# Side-chain recognition between a minibinder and a cyclin domain

The target is a cyclin N-terminal domain-containing protein from Strongyloidea.

Target sequence: MATTANDNDYLTLETVQYIFTVCVRLQLPHEIRYLAVFIFTSFMRIHSAQVLDFLSYVKMSSSRRLREWEKVEANLSRQTTLRMLSSIQIASKALSYHDSLSSKQICSCLRSLGFAYTQRAALKSELRILKTLDFCLPQSPLVYSETLLKSVGW

Starting binder sequence: SSVTLSEAAKALKILSDKLGPSEESGDFVLDIAYNMAFSKSDVDDEDLFNFVKEAIDGKKTKSDFKELIS

This is the structural model for those sequences.
Amino acid sequence: MATTANDNDYLTLETVQYIFTVCVRLQLPHEIRYLAVFIFTSFMRIHSAQVLDFLSYVKMSSSRRLREWEKVEANLSRQTTLRMLSSIQIASKALSYHDSLSSKQICSCLRSLGFAYTQRAALKSELRILKTLDFCLPQSPLVYSETLLKSVGW
Amino acid sequence: SSVTLSEAAKALKILSDKLGPSEESGDFVLDIAYNMAFSKSDVDDEDLFNFVKEAIDGKKTKSDFKELIS
């Protein structure tokens, strides 16, 4: 695959399967997982572009630029699970008063998945996602279900 | 919210242009950028943004940044 904007397509079968599995494990209403996939993929697409823009502002040798790109990719990858959980959290708050996930619950889930994030890190992640999306969430997540499944071959 | 990564990027570009193309200046700008993007410290985004504005004014250095995020 090309190393252009197409490499920033986070709507993949692996992503959908992971988010759906976590949502099922957390016993969340069916609608939440579709909104969570939308939030996650939209966030990662915008966020990765913003971070790569930072690199474009700094003059550096070609070899250093490659190493810095590798650092960005590693950091994006390292934080993927945190961003998925934060996206699920936001979706839970948007769609269900009774199933809203707290930062404490997100941290507990992350710990069970092998990640030791603080509640403060989880709060910063939630806020960063909301700010990146300019607090704009779709109103009807079921409208996206057919599009999402079609996009990943479901 | 008043601070986004897009607004931070504009400020970081101004700082980068002011400091010039040295390896040391690149280290400084990138360290700030990665801290903002990946939340590598407990410092709030607004405080990081204010730090960048003070650095543009020549009031803050790389050493001050290390203290801020420690």
């Amino acid at each position: 695959m090309a190393t252009t904007a197409n490499d920033n397509d986070y709507l993949t079968l692996e992503t959908v399967q992971y988010i759906f599995t976590v949502c099922v494990r957390l016993q969340l209403p069916h609608e939440i997982r579709y909104l969570a996939v939308f939030i996650f993929t939209s966030f990662m697409r915008i966020h990765s572009a913003q971070v790569l823009d930072f690199l474009s502002y700094v003059k550096m040798s070609s070899s250093r630029r490659l190493r810095e790109w590798e650092k960005v990719e590693a950091n994006l990858s390292r934080q993927t699970t945190l961003r998925m959980l934060s996206s699920i959290q936001i979706a839970s708050k948007a769609l269900s008063y009774h199933d809203s996930l707290s930062s404490k619950q997100i941290c507990s889930c992350l710990r069970s998945l092998g990640f030791a994030y603080t509640q403060r890190a989880a709060l910063k992640s939630e806020l960063r996602i909301l700010k990146t999306l300019d607090f704009c969430l779709p109103q009807s997540p079921l409208v996206y279900s057919e599009t999402l499944l079609k996009s990943v071959g479901w | 919210s008043s601070v986004t990564l897009s607004e931070a990027a504009k400020a970081l570009k101004i700082l980068s242009d002011k400091l010039g193309p040295s390896e040391e200046s690149g280290d400084f700008v990138l360290d700030i950028a990665y801290n903002m993007a990946f939340s590598k410290s407990d410092v709030d985004d607004e405080d990081l943004f204010n730090f960048v504005k003070e650095a543009i004014d020549g009031k803050k250095t790389k050493s001050d940044f290390k203290e801020l995020i420690s």

All structures and outcomes here come from computed predictions of the interface, with no laboratory measurement.

## The first two helices and their target partners

The first design changes the starting binder by L5Y and D27E, and scores far below it. Binder L5 originally rests against target Q50 and F54, while D27 forms a salt bridge with target R64. The altered binder docks differently, with Y5 meeting target C136 and hydrogen bonding to the backbone of F135, and E27 grazing target L123. Either change could be responsible. The starting binder remains the baseline, the best design so far, on which the next is built.

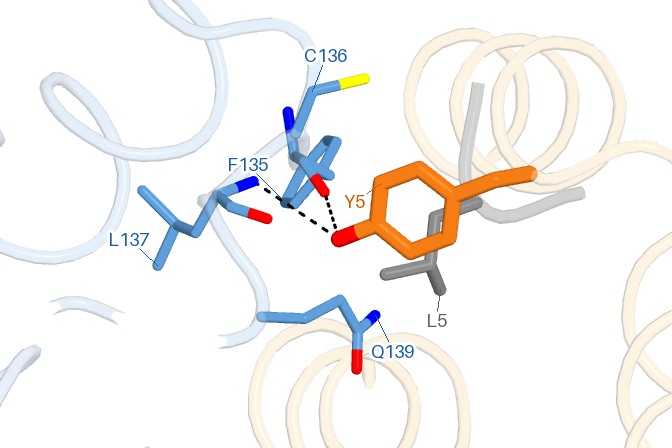
L5Y near target F135 and C136, with the old binder overlaid on the new pose, the old side chain gray, the new one orange and target residues blue. Dashes in these pictures mark polar contacts in a single prediction; a bond that most other predictions lack is treated as absent in the text.

E23A is predicted to impair binding severely and is dropped. Binder E23 hydrogen bonds through its backbone to target R64, and the variant has no reliable placement. Alanine keeps that backbone, so this contact does not explain the loss, though removing a negative charge near arginine may matter.

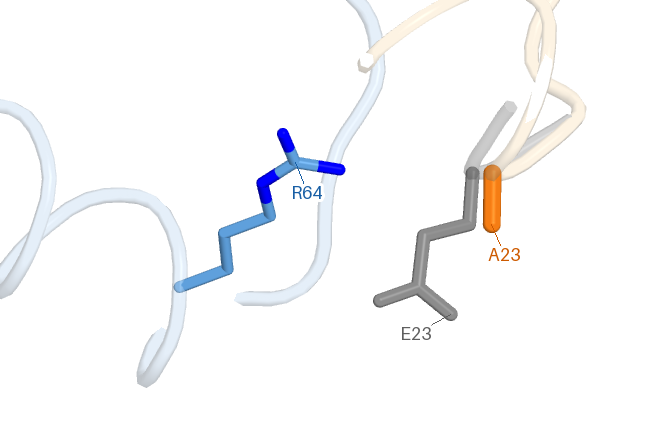
E23A beside target R64, with the variant overlaid on the earlier pose.

With Y34L and S41R, the modelled interaction gets much weaker, and the baseline stands. Binder Y34 lies against target L55 and V72 and hydrogen bonds to E68, while the backbone of binder S41 bonds to target K124. The variant finds no convincing pose. Leucine lacks tyrosine's reach and hydroxyl, but the added positive charge near K124 could also hurt.

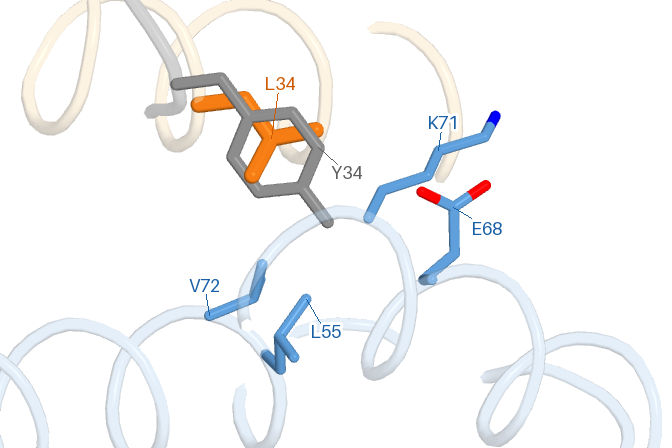
Y34L among target L55, E68, K71 and V72.

A design carrying P21F and Y34G is expected to be a far weaker binder and is set aside. In the baseline, binder P21 touches target K59 and Y34 spans target L55, E68 and V72. The variant's placement is uncertain. Glycine removes the ring and tends to loosen helices, a plausible cause that cannot be separated from P21F.

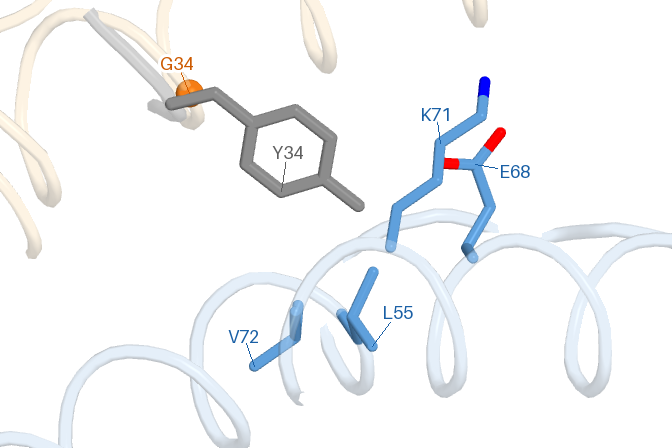
Y34G overlaid on the earlier pose, near target L55, E68, K71 and V72.

## The binder's N-terminus

V3N scores about level with the baseline and is not kept. Binder V3 only brushes target K131, and asparagine makes similarly faint contact with target Q50 and K131. With so little contact, the switch from nonpolar to polar probably has little to disturb.

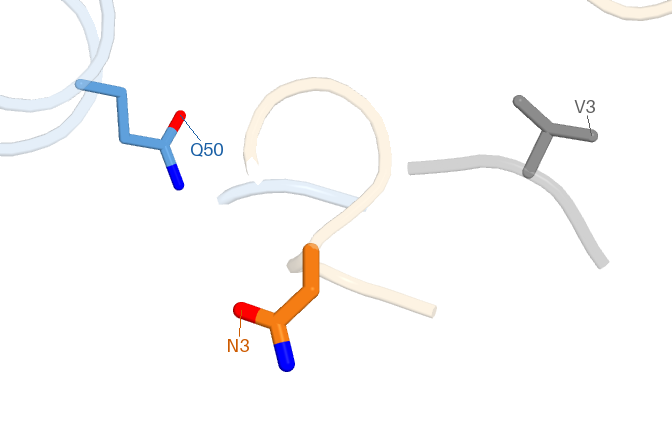
V3N near target Q50, with the old binder overlaid on the new pose.

S1P leaves predicted binding essentially unchanged, so serine stays. Neither residue holds a lasting contact with the target, which suggests that this tip of the binder plays little part in recognition.

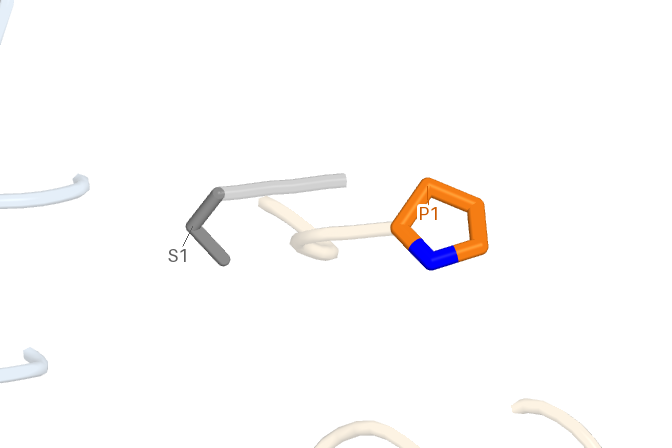
S1P with the old binder overlaid on the new pose and no target residue close enough to draw.

## The second helix against target F54 to E68

A33W scores far below the baseline and is discarded. The methyl group of binder A33 sits against target F54, whereas the tryptophan variant cannot be placed with confidence. Its broad double ring may be the wrong shape for the available space.

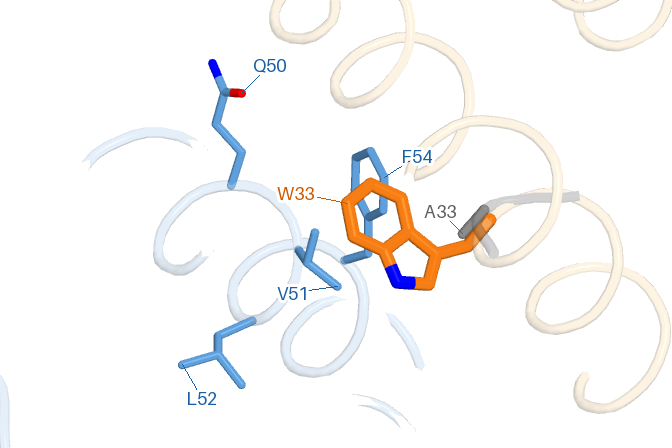
A33W overlaid on the earlier pose, beside target Q50, V51 and F54.

G26I is predicted to improve binding greatly and becomes the new baseline. Binder G26 scarcely reaches target V58 and R64, but isoleucine nestles against both and against M60. It likely fills a vacant space lined by nonpolar groups, and may also steady the helix. Elsewhere, binder K13 gains a salt bridge to target D53, while binder A9 and L30 lose some packing.

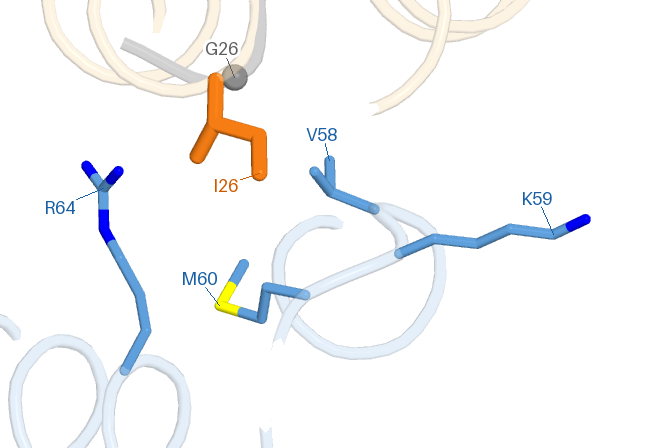
G26I beside target V58, K59, M60 and R64.

With D27K, the modelled interaction becomes far weaker, so aspartate stays. Binder D27 pairs with target R64, and no dependable pose emerges once it is lysine. Reversing the charge probably turns an attraction into a repulsion.

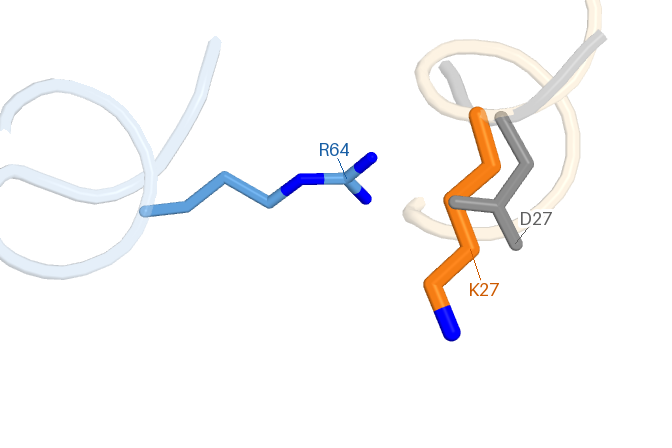
D27K near target R64, with the variant overlaid on the earlier pose.

Together, I26Y and L30N score far below the baseline, and neither is kept. Binder Y26 retains isoleucine's partners and adds target K59, including a hydrogen bond to its backbone. Binder position 30 trades packing against target L55 and E68 for a hydrogen bond to E68. New hydrogen bonds need not repay lost nonpolar contact, since polar groups must shed water to form them. Crowding by tyrosine is another possible cause.

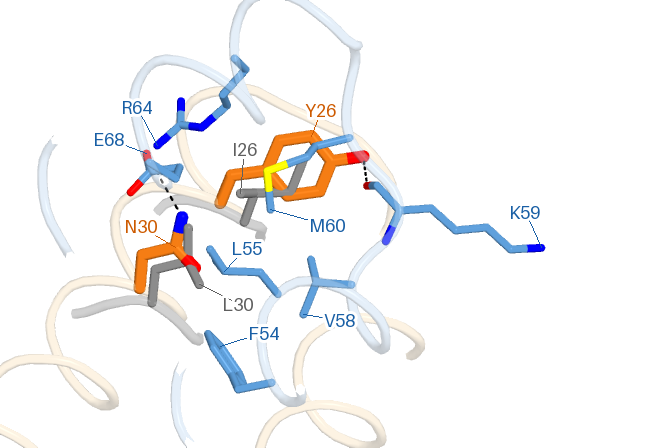
I26Y and L30N among target L55, V58, K59, M60, R64 and E68.

## The ends and flanks of the helical face

The design with A37V and F38I is expected to be a weaker binder, and the baseline holds. Binder F38 normally sits among target V51, N75, L76 and Q79, and the backbone of binder A37 bonds to target R83. The variant adopts another pose, with V37 on target F135 and I38 on target A94. These branched side chains may fit the original site poorly, though neither is tested alone.

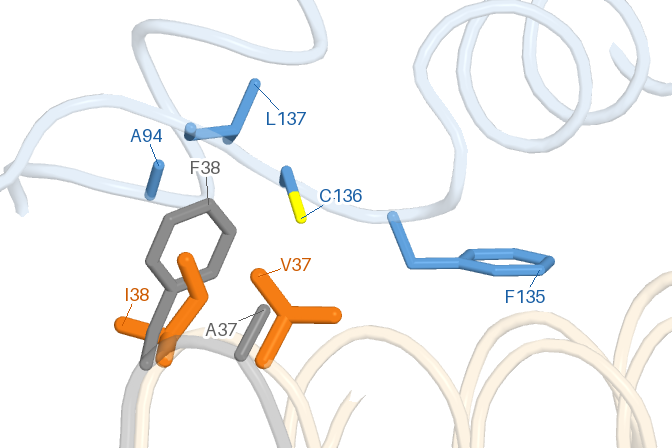
A37V and F38I near target A94 and F135, with the old binder overlaid on the new pose.

Combining S16W and I26V makes no clear difference to predicted binding, and neither is carried forward. Binder S16 only skims target V58, whereas tryptophan covers Y57, V58 and K59. Binder V26 keeps target V58 and R64 but no longer reaches M60. A gain may offset a loss, or both changes may be nearly neutral.

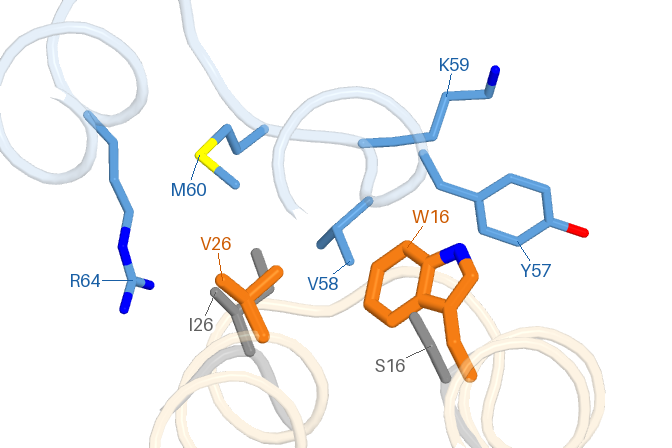
S16W and I26V beside target Y57, V58, K59, M60 and R64.

E23L with Y34L is predicted to impair binding sharply, and both are dropped. In this baseline, binder E23 forms a salt bridge with target R64, and Y34 bonds to target E68 while leaning on V72. The pose shifts, leaving the leucines in only marginal contact with R64 and V72. Leucine can supply neither polar interaction, which plausibly accounts for the loss.

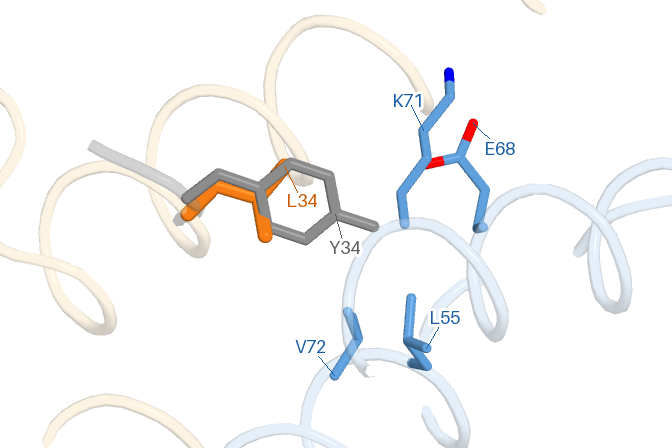
Y34L with target L55, E68, K71 and V72.

A design with V29I and S39G scores much like the baseline and does not replace it. Either side chain at binder position 29 rests on target F54, and position 39 stays at the fringe of target K124. Both changes appear tolerated, even though binder K40 loses its hydrogen bond to target N75.

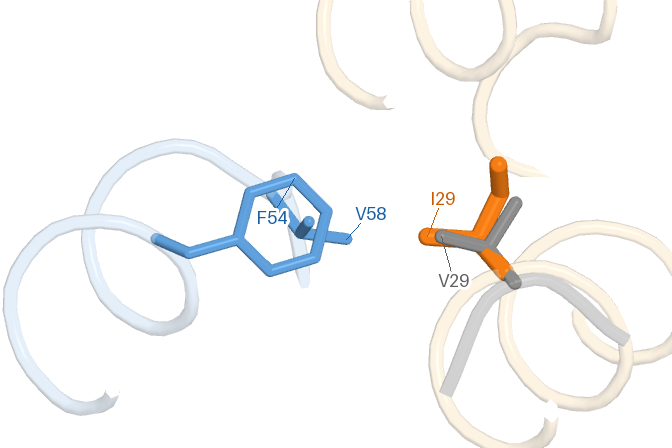
V29I beside target F54 and V58.

F38Q makes the modelled interaction weaker, so phenylalanine stays. Binder residue 38 leaves target V51, N75, L76 and Q79 for a different pose, in which glutamine touches target A94 and hydrogen bonds to S96 and the backbone of K93. This single change suggests that the original site prefers an aromatic ring, consistent with the design containing F38I.

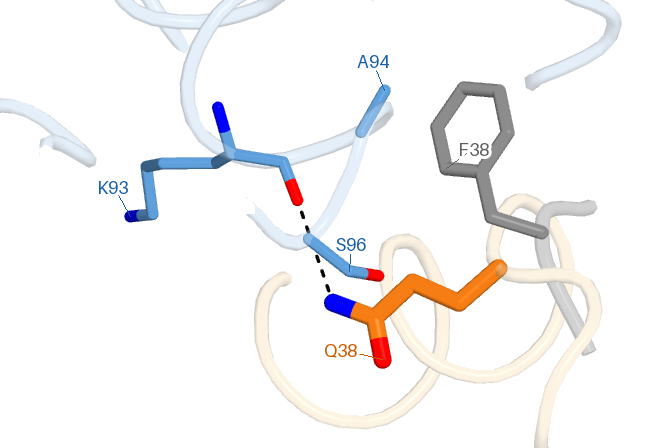
F38Q near target K93, A94 and S96, with the old binder overlaid on the new pose.

## Around target R64 and F54

E23Y is expected to give a much weaker binder and is not adopted. The salt bridge to target R64 disappears, and the binder docks differently, with Y23 against target L123. Every design that removes this glutamate fares badly, which points to its charge as the useful feature.

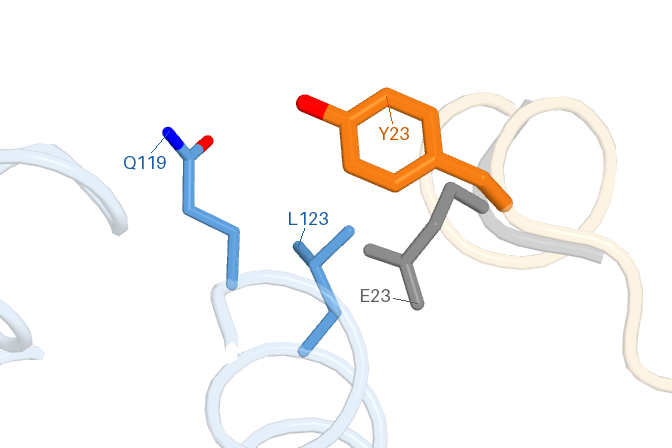
E23Y near target Q119 and L123, with the old binder overlaid on the new pose.

With A9S and K13Y, predicted binding holds steady and the baseline is retained. Binder position 9 loses its slight contact with target F54. Binder Y13 gives up lysine's salt bridge to target D53, but still lies against F54 and Y57 and adds a hydrogen bond to the backbone of F54. The exchange seems roughly even.

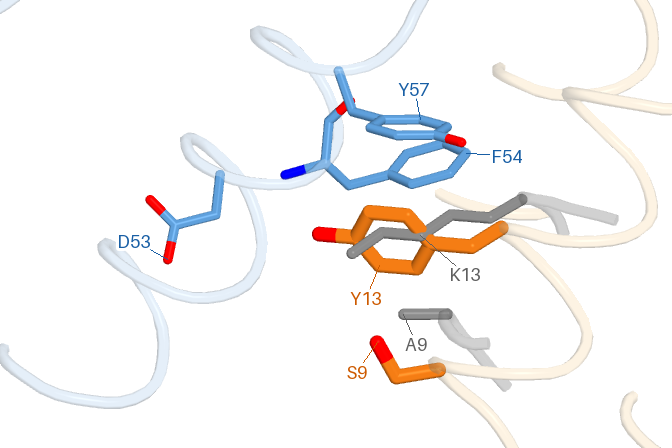
A9S and K13Y beside target D53, F54 and Y57.

The design with S2E and A33Y scores above the baseline, and both changes are carried forward. Binder residue 2 loses its contact with target K131. Binder Y33 keeps alanine's contact with target F54, extends to V51 and hydrogen bonds to the backbone of Q50. The backbone of binder A37 also gains a bond to target H47. Tyrosine is the likelier contributor, although no design isolates it. Its narrower ring and hydroxyl may suit a space that tryptophan, tried on an earlier baseline, does not.

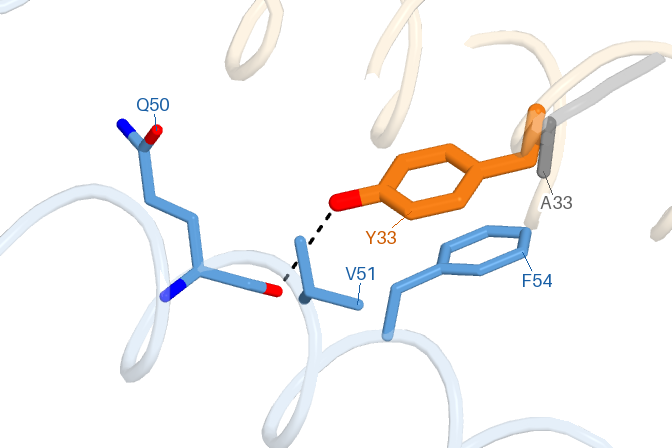
A33Y among target Q50, V51 and F54.

D27W is predicted to impair binding heavily and is rejected. Binder residue 27 exchanges its salt bridge with target R64 for contact with target L123, and in the shifted pose binder E23 loses its own bridge to R64. As with lysine, the missing negative charge is a likely cause, perhaps compounded by bulk.

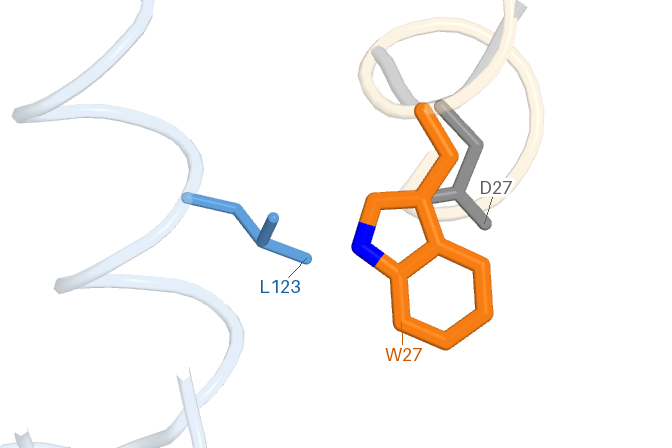
D27W near target L123, with the old binder overlaid on the new pose.

## The interface as a whole

The best design carries S2E, G26I and A33Y. It scores far above the starting binder, and its interface is predicted with confidence.

Final sequence: SEVTLSEAAKALKILSDKLGPSEESIDFVLDIYYNMAFSKSDVDDEDLFNFVKEAIDGKKTKSDFKELIS

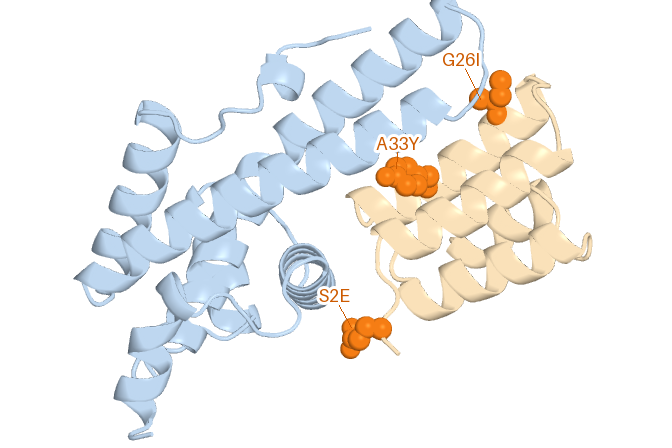
The final complex, with the target pale blue, the binder pale orange and the side chains that differ from the start shown as orange spheres.

The predictions favor a binder whose second helix combines fitted packing with acidic partners for target R64. That means glutamate at binder position 23 and aspartate at 27, where even glutamate fares badly when paired with L5Y. Between them, position 26 is best served by a branched nonpolar side chain against target V58, M60 and R64. Isoleucine has the clearest support, and valine is tolerated alongside S16W.

Further along the helix, the favored binder residues are L30 against target F54 and L55, Y33 against target Q50, V51 and F54, Y34 against target E68 and V72, and F38 among target V51, N75, L76 and Q79. Support for L30, Y33 and Y34 comes from paired changes and is less direct. Binder D44 and D45 add salt bridges to the target's basic patch of R120, R128 and K131, though no design tests them. Binder positions 1, 3, 9, 13, 16, 29 and 39 accept the changes tried with little net effect.

The predictions argue against removing or reversing the charges facing target R64, replacing the rings at binder positions 34 and 38 with smaller side chains, and placing tryptophan at 33. They favor added bulk where its shape fits the target and the existing charge pairs stay intact.